# Side-chain changes at the interface of a minibinder with a RatA family toxin

A leucine on one strand of the target lay at the center of the site, with the binder's second helix resting against it. The target was a type II toxin-antitoxin system RatA family toxin from Cellvibrionales, and the binder was a 78-residue minibinder. All structures were predicted, and the binding outcomes were computed from their interfaces rather than measured.

Target sequence: MINQIKRSALIAYSPDHMFDLVNDVERYPEFLDGCVSTRLLEKTEHHVIAKMLLKKAGIEIGFTTKNTIIRPSKIIITLVDGPFKSFEGEWIFKEIGTDNCKLSLDLSFQLNNSMARFAASKLMTLVANDLVRVICYRAEKLYGDSSRPSC

Starting binder: QVKVDAKVAGRVFVDQKLKLFYEDGPIDEPIPFAPDAKTSEALSLLQLDLDSLEDVKSATATFTYPDGEVLEFELEKQ

Computed backbone of the complex, before any changes:
Amino acid sequence: MINQIKRSALIAYSPDHMFDLVNDVERYPEFLDGCVSTRLLEKTEHHVIAKMLLKKAGIEIGFTTKNTIIRPSKIIITLVDGPFKSFEGEWIFKEIGTDNCKLSLDLSFQLNNSMARFAASKLMTLVANDLVRVICYRAEKLYGDSSRPSC
Amino acid sequence: QVKVDAKVAGRVFVDQKLKLFYEDGPIDEPIPFAPDAKTSEALSLLQLDLDSLEDVKSATATFTYPDGEVLEFELEKQ
């Protein structure tokens, strides 16, 4: 069974700001519950290859993705390695008015069901469903008025 | 343009819902998340989103506040 996550948010920060936050996958363990570690394998202006380890309540899943970069509007997520029959995703950063963004995540995956992979699928779904929300709260922390120099 | 009472404009909501109306009737869509924002700011972003959509005529935005009050606003595409 294919799992589908479709989430979006409207936020008063530019596509460039939101792109940079989403693309900084090495920081995910700091704020994304269930993300234990990320390891950057390769980073260029055109792509990021990173290994992620998700763990919660004794359930664990590790996988490696390639994020193809079209700055600042899009990130295409494909699987390099992991226990999936299919895995694909897309971030879209749409400018709405001046310096506002509609960010969207569309993620689809299906785990290999050779063992008790239903718990790993639930962990992946839990983390992914919350990702857009936590990105927005991280953005407020990093870019909000309380974090900006006052003039 | 949505007009908001000054007493409401600064209220911070705890939940929001959005219904979009297409030419062929309303369609349930994922509700965009807006961080804990004042009502006026959230409505401004929602208006900009609505204006950017090609096939949408109008929207209804519903906000829930900490005391349980629910307010509804009608948005029309410009």
């Amino acid at each position: 069974m294919i799992n589908q996550i479709k989430r979006s948010a409207l936020i008063a920060y530019s596509p460039d700001h939101m792109f940079d936050l989403v693309n900084d996958v090495e920081r995910y363990p700091e704020f994304l519950d269930g993300c234990v570690s990320t390891r950057l394998l390769e980073k260029t202006e055109h792509h990021v290859i990173a290994k992620m380890l998700l763990k919660k309540a004794g359930i664990e899943i590790g996988f490696t993705t390639k994020n193809t970069i079209i700055r600042p509007s899009k990130i295409i997520i494909t699987l390099v390695d992991g226990p999936f029959k299919s895995f694909e995703g897309e971030w879209i950063f749409k400018e709405i008015g001046t310096d506002n963004c509609k960010l969207s995540l569309d993620l689809s995956f299906q785990l290999n069901n050779s063992m008790a992979r239903f718990a790993a699928s639930k962990l992946m779904t839990l983390v992914a469903n919350d990702l857009v929300r936590v990105i927005c709260y991280r953005a407020e922390k990093l870019y909000g008025d309380s974090s900006r120099p006052s003039c | 343009q949505v007009k908001v009472d000054a007493k409401v404009a600064g209220r911070v909501f705890v939940d929001q819902k959005l219904k979009l109306f297409y030419e062929d009737g309303p369609i349930d869509e994922p509700i965009p998340f807006a961080p804990d924002a004042k009502t006026s700011e959230a409505l401004s972003l929602l208006q900009l989103d609505l204006d950017s959509l090609e096939d949408v005529k109008s929207a209804t935005a519903t906000f829930t506040y900490p005391d349980g009050e629910v307010l509804e606003f009608e948005l029309e595409k410009q």

That central leucine, target L10, initially met binder L45, L46 and D49, while P32, in a binder loop, lay against target S8 and A9. Each step mutated the best binder so far, called the reference, and was compared with it.

## The second helix and the target's strands

Step 1 combined L48A and D49Y in the second helix. Binder L48 had packed against target I96 and G97, while D49 had touched target L10 and formed a salt bridge with K102. When the pair was introduced, the predicted complex was tighter, and this design became the reference.

Binder A48 only grazed the target, but Y49 lay against target L10, I96 and K102 and hydrogen-bonded to the lysine. Binder E29 took over the salt bridge, while L46 and S52 lost their contacts. Tyrosine plausibly suited this mixed surface by offering both a nonpolar ring and a hydroxyl, although the two mutations were not separated.

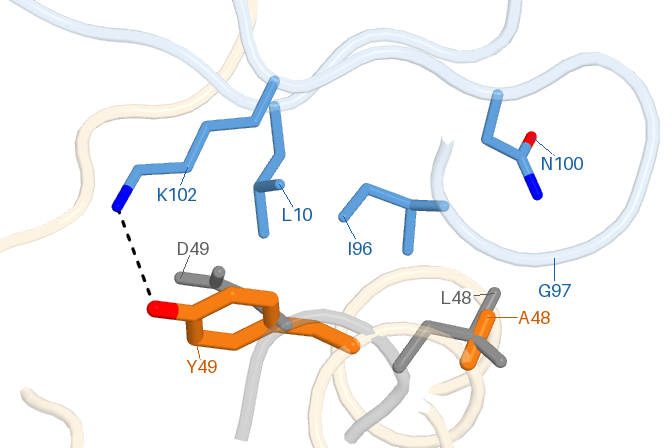
D49Y and L48A near target L10, I96 and K102, with old side chains gray, new ones orange and target residues blue. Throughout, dashed lines are the polar contacts of just the one model drawn; the discussion ignores those that don't recur across predictions.

## The loop between the target's strand and helix

Step 2 introduced F33V, A34Q and P35S. Binder F33 and A34 had only brushed the target, whereas P35 had rested on C136 and Y137 of the target's helix. Swapping in these residues left the binder a weaker predicted partner, and the reference stood. No reliable pose emerged, so the contacts could not explain the result.

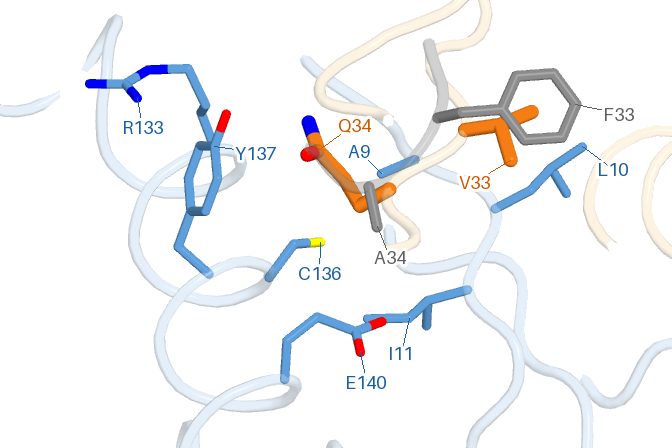
A34Q and F33V beside target L10, I11, C136 and E140.

Step 3 combined Y22F, I27K and P32I. Binder Y22 and I27 had no stable contact with the target, and P32 had touched target S8. Carrying these mutations, the binder was predicted to attach far more firmly, and all three passed into the reference.

Binder F22 and K27 remained out of contact. I32, however, formed backbone hydrogen bonds with target S8 and L10 and packed against A9, V132 and R133, and binder L46 regained target L10. Unlike proline, isoleucine has a backbone NH to donate, and its branched side chain favors an extended chain. It may therefore have let the loop pair with the target's strand while reaching the helix, though P32I was never tested alone.

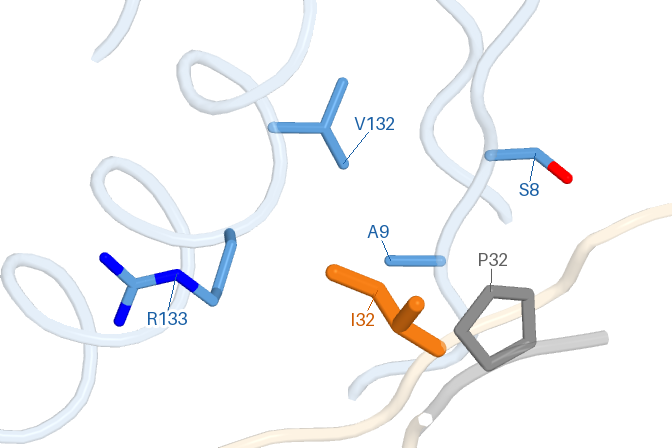
P32I among target S8, A9, V132 and R133.

## Nonpolar contacts around target L10

Step 4 made the single mutation L45Y in the second helix, where the leucine had nestled against target L10, I11, A12 and N100. When tyrosine was introduced, the modelled complex was much weaker, and the mutation was dropped. The binder could no longer be placed with confidence. A long, rigid ring may have been too large for the space that leucine filled.

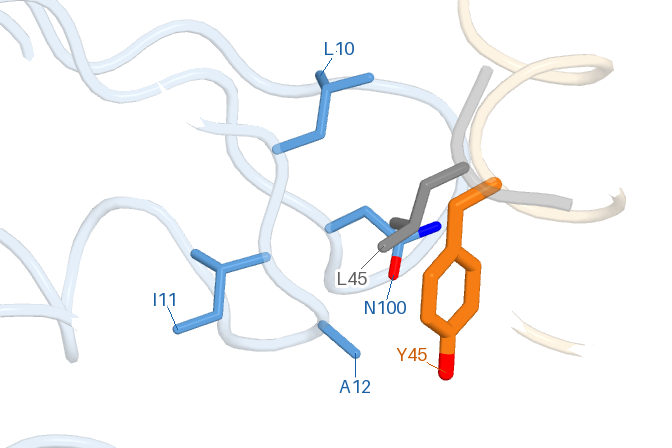
L45Y beside target L10, I11, A12 and N100.

Step 5 paired I32L with P35T. Binder I32 had spanned the target's strand and helix, and P35 had lain against target Y137 and E140. Swapping in the pair gave a much weaker predicted binder, which was set aside. L32 kept the backbone hydrogen bonds but not the side-chain packing, T35 made no lasting contact, and binder L46 lost target L10. Backbone pairing alone was apparently insufficient.

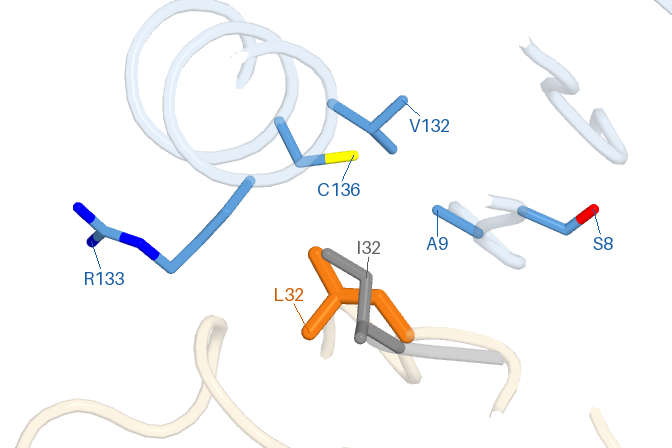
I32L with target S8, A9, V132, R133 and C136.

Step 6 brought together I31F, A34S and A48M. In the loop, binder I31 had packed on target A9 and L10, and A34 on I11 and E140; in the helix, A48 had skimmed target I96 and N100. Carrying all three, the binder was expected to attach far less firmly, and none was kept.

Binder F31 extended its contacts to target S8 and K102, S34 hydrogen-bonded to E140 but lost I11, and M48 still scarcely reached the target. These contacts did not account for so large a decline.

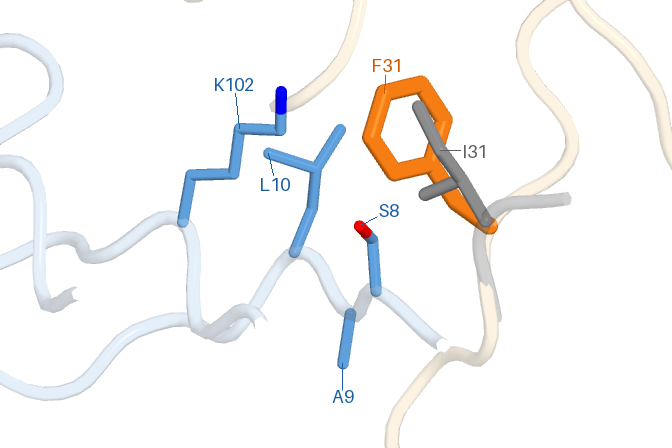
I31F against target S8, A9, L10 and K102.

Step 7 tested L46G, removing a helix side chain that had packed on target L10. When glycine was introduced, the computed complex was much weaker, so leucine stayed. G46 hardly touched target L10, although binder P35 gained a contact with target C136. The likely costs were lost nonpolar packing and glycine's tendency to destabilize helices.

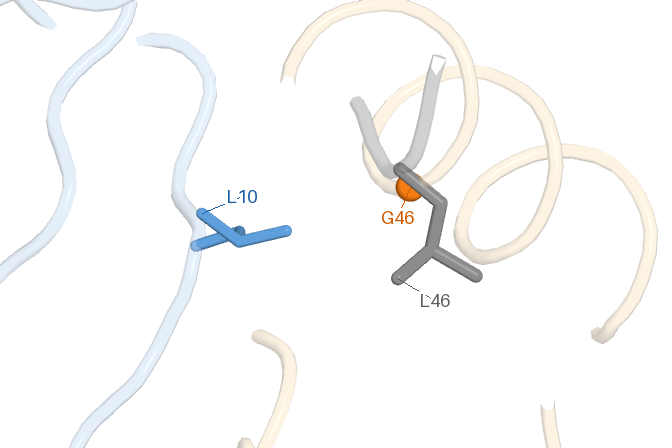
L46G next to target L10.

## The loop and its flanking positions

Step 8 made the mutation D36G at a loop position that had no steady contact with the target. Swapping in glycine left the binder a stronger predicted partner, and this became the reference. G36 also stayed clear of the target, but binder I32 now reached target R7 as well. The effect was probably indirect: glycine may have let the loop settle, or it may have helped to remove a negative charge from a loop that passed target E140.

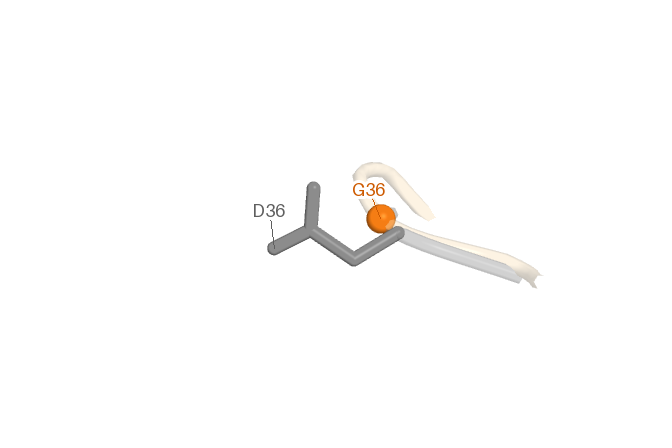
D36G, with no target residue close enough to be drawn.

Step 9 combined I32T and Y49Q. Binder I32 had packed on target R7, A9, V132 and R133, and Y49 on L10, I96 and K102. Carrying these polar replacements, the binder was predicted to attach much less firmly, and both were discarded.

T32 kept the backbone pairing and added a hydrogen bond to the backbone of target S8, but lost R7 and V132. Q49 lost target I96, which binder A48 picked up, and the hydrogen bond to K102. Reduced nonpolar coverage at either position could have been responsible.

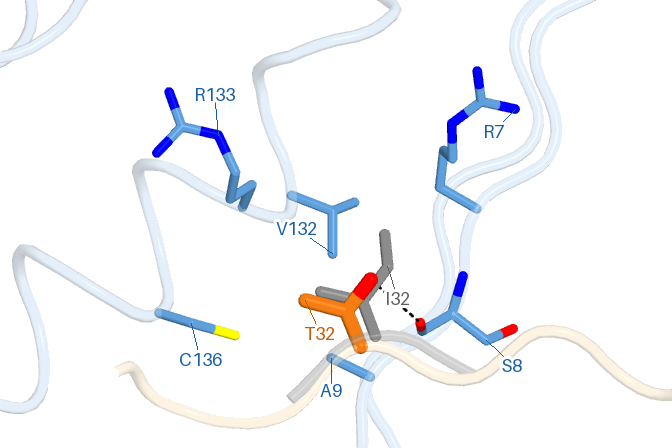
I32T among target R7, S8, A9, V132 and R133.

Step 10 introduced I32Y and F33I, where binder I32 had bridged strand and helix and F33 had rested on target L10. When both were introduced, the predicted complex was far weaker, and the reference was retained. Y32 kept the backbone bonds and reached target C136 but gave up R7 and V132, while I33 still touched L10. Binder I31 and A34 gained contacts, which apparently did not offset a poorer fit at one or both mutated positions.

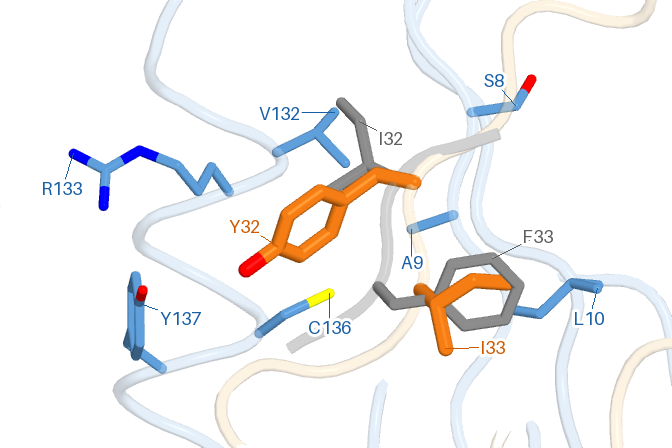
I32Y and F33I near target A9, L10, V132, R133 and C136.

Step 11 tested I32F alone, replacing the side chain that had touched target R7, A9, V132 and R133. Swapping in phenylalanine made the binder a weaker predicted partner, and isoleucine was kept. F32 preserved the backbone bonds and most of the packing but lost target R133, while binder P35 gained target C136. Because both side chains are nonpolar, the result suggested that shape mattered here.

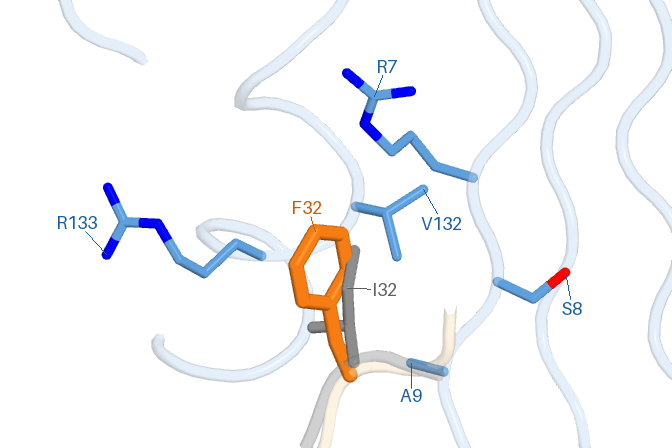
I32F among target R7, S8, A9, V132 and R133.

## Contacts along the helix and loop

Step 12 combined L45M, Y49Q and S52Q in the second helix. Binder L45 had occupied the patch at target L10, I11, A12 and N100, Y49 had covered L10, I96 and K102, and S52 had lightly touched K94 and I96. Carrying these mutations, the binder was modelled to attach far less firmly, and it was not taken forward.

M45 kept the same partners, and Q52 packed on target I96 and hydrogen-bonded to the backbone of E95 and G97. However, Q49 lost target L10 and the hydrogen bond to K102, and binder I32 lost target R7. As in step 9, removing the tyrosine was a plausible but unisolated cause.

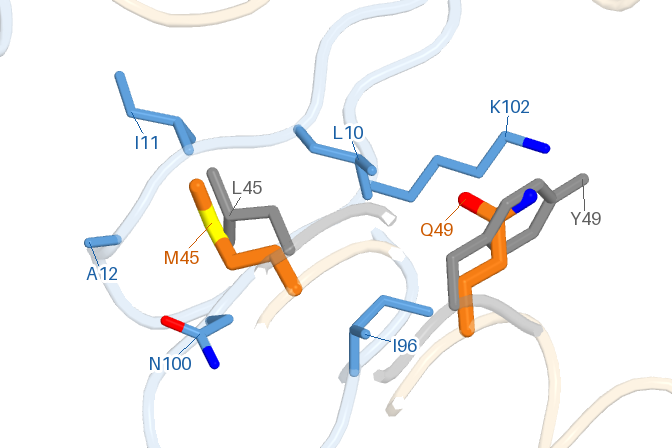
L45M and Y49Q beside target L10, I11, A12, I96, N100 and K102.

Step 13 made the loop mutations E29P, P35K and L53F. Binder E29 had formed the salt bridge with target K102, P35 had packed on Y137, and L53 had grazed K94. When these were introduced, the computed complex was much weaker, and the reference was unchanged. K35 still lay against target Y137, but P29 and F53 made no stable contact. Losing the salt bridge may have contributed, as may moving a proline's constraint within the loop.

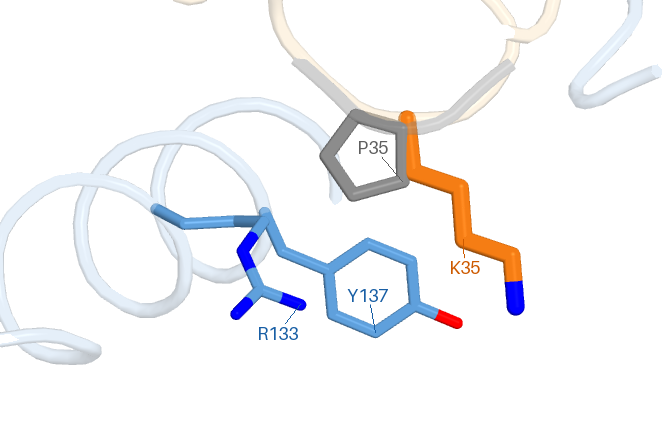
P35K near target R133 and Y137.

Step 14 introduced I32V, F33L and L46I. Binder I32 had reached from the target's strand to its helix, while F33 and L46 had both packed on target L10. Swapping in these similar residues gave a far weaker predicted binder, which was dropped. V32 kept the backbone bonds but packed only on target A9, L33 still met L10, and I46 barely reached it. Small changes in length and branching seemed enough to loosen the fit.

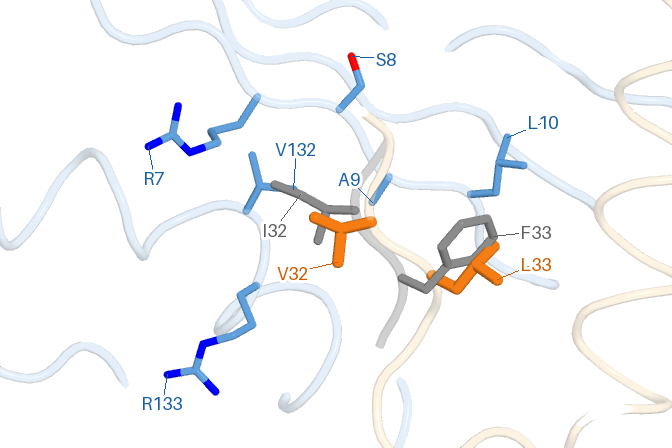
I32V and F33L with target R7, A9, L10, V132 and R133.

Step 15 paired I32L with P35F, replacing the isoleucine that had touched target R7, A9, V132 and R133 and the proline on Y137. Carrying the pair, the binder was expected to attach much less firmly, and neither mutation was retained.

The pose shifted. L32 kept its backbone bonds and, unlike in step 5, all its packing except that on target R7. F35 made no steady contact, binder A34 lost target E140, and binder L46 lost target L10. Both leucine variants also lacked P35, so leucine's own effect remained unresolved.

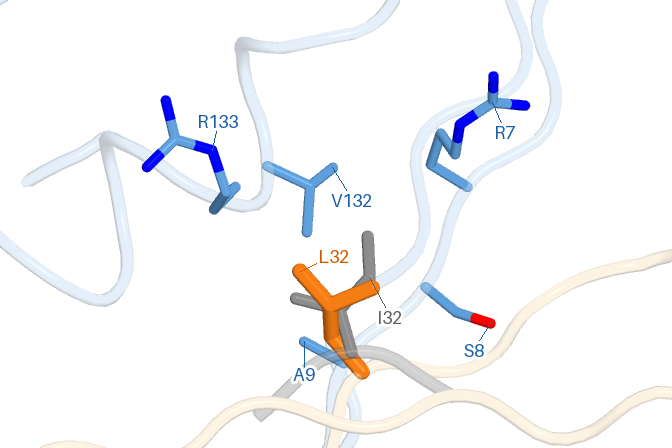
I32L among target R7, S8, A9, V132 and R133.

Step 16 tested P35K alone, at the proline that had packed on target Y137. When lysine was introduced, the predicted complex was weaker, so proline stayed. K35 held no stable contact here, although it had touched target Y137 in step 13. Since both variants declined, proline may have helped by shaping the loop as well as by packing.

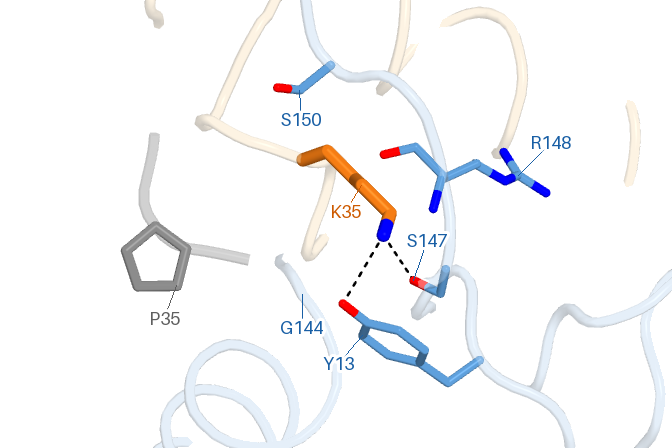
P35K, with the old binder laid onto the new pose, near target Y13, G144, S147, R148 and S150.

Step 17 combined E29A, I32V and L45F. Binder E29 had paired with target K102, I32 had linked strand and helix, and L45 had filled the patch beside target L10. Swapping in all three left a much weaker predicted binder, and the reference stood. No dependable pose was obtained. The result resembled that for L45Y, consistent with a poor fit for rings at binder position 45, though the other mutations could have contributed.

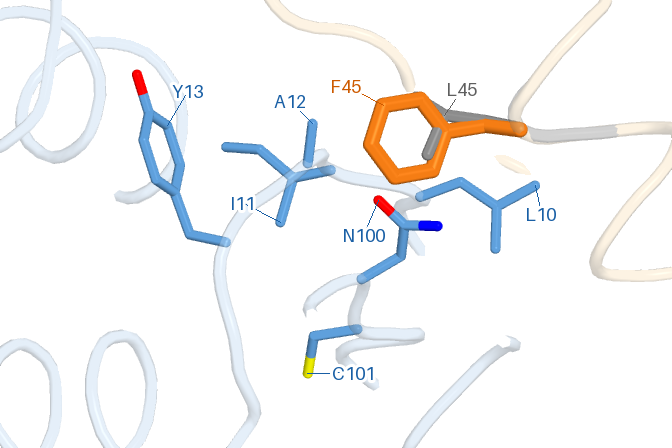
L45F, with the variant laid onto the earlier design's pose, beside target L10, I11, A12 and N100.

## The interface as a whole

The best design was that of step 8, carrying Y22F, I27K, P32I, D36G, L48A and D49Y. It had a confidently modelled interface and was predicted to bind far better than the starting design.

Final binder: QVKVDAKVAGRVFVDQKLKLFFEDGPKDEPIIFAPGAKTSEALSLLQAYLDSLEDVKSATATFTYPDGEVLEFELEKQ

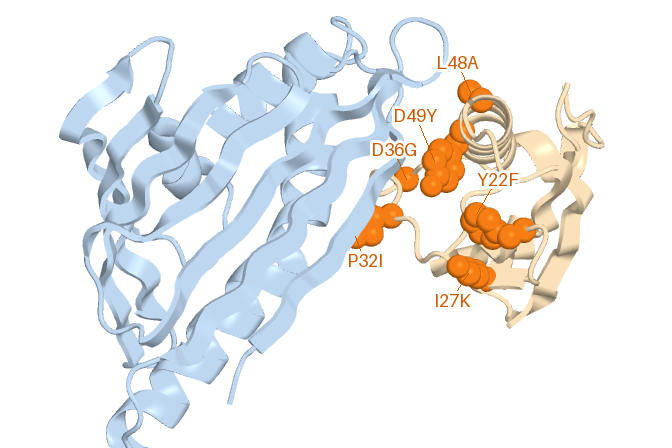
The final complex, with the target pale blue, the binder pale orange and side chains that differ from the start as orange spheres.

The predictions favored a binder that surrounded target L10 with nonpolar side chains, here I31, F33, L45, L46 and Y49, and paired its loop backbone with target S8 and L10. At binder position 32 they favored isoleucine, which reached target R7, A9, V132 and R133. Every design with a smaller, polar, aromatic or differently branched replacement fared worse, although only phenylalanine was tested alone.

In the second helix, the predictions favored leucine at positions 45 and 46, and argued against a ring at 45 or glycine at 46. Target K102 appeared well served by binder Y49 together with the acidic E29. Toward the target's helix, the favored loop had a small A34 against target C136 and E140, P35 against target Y137, and glycine at position 36. New hydrogen bonds did not rescue designs that gave up nonpolar packing, so the predictions favored preserving that close fit first.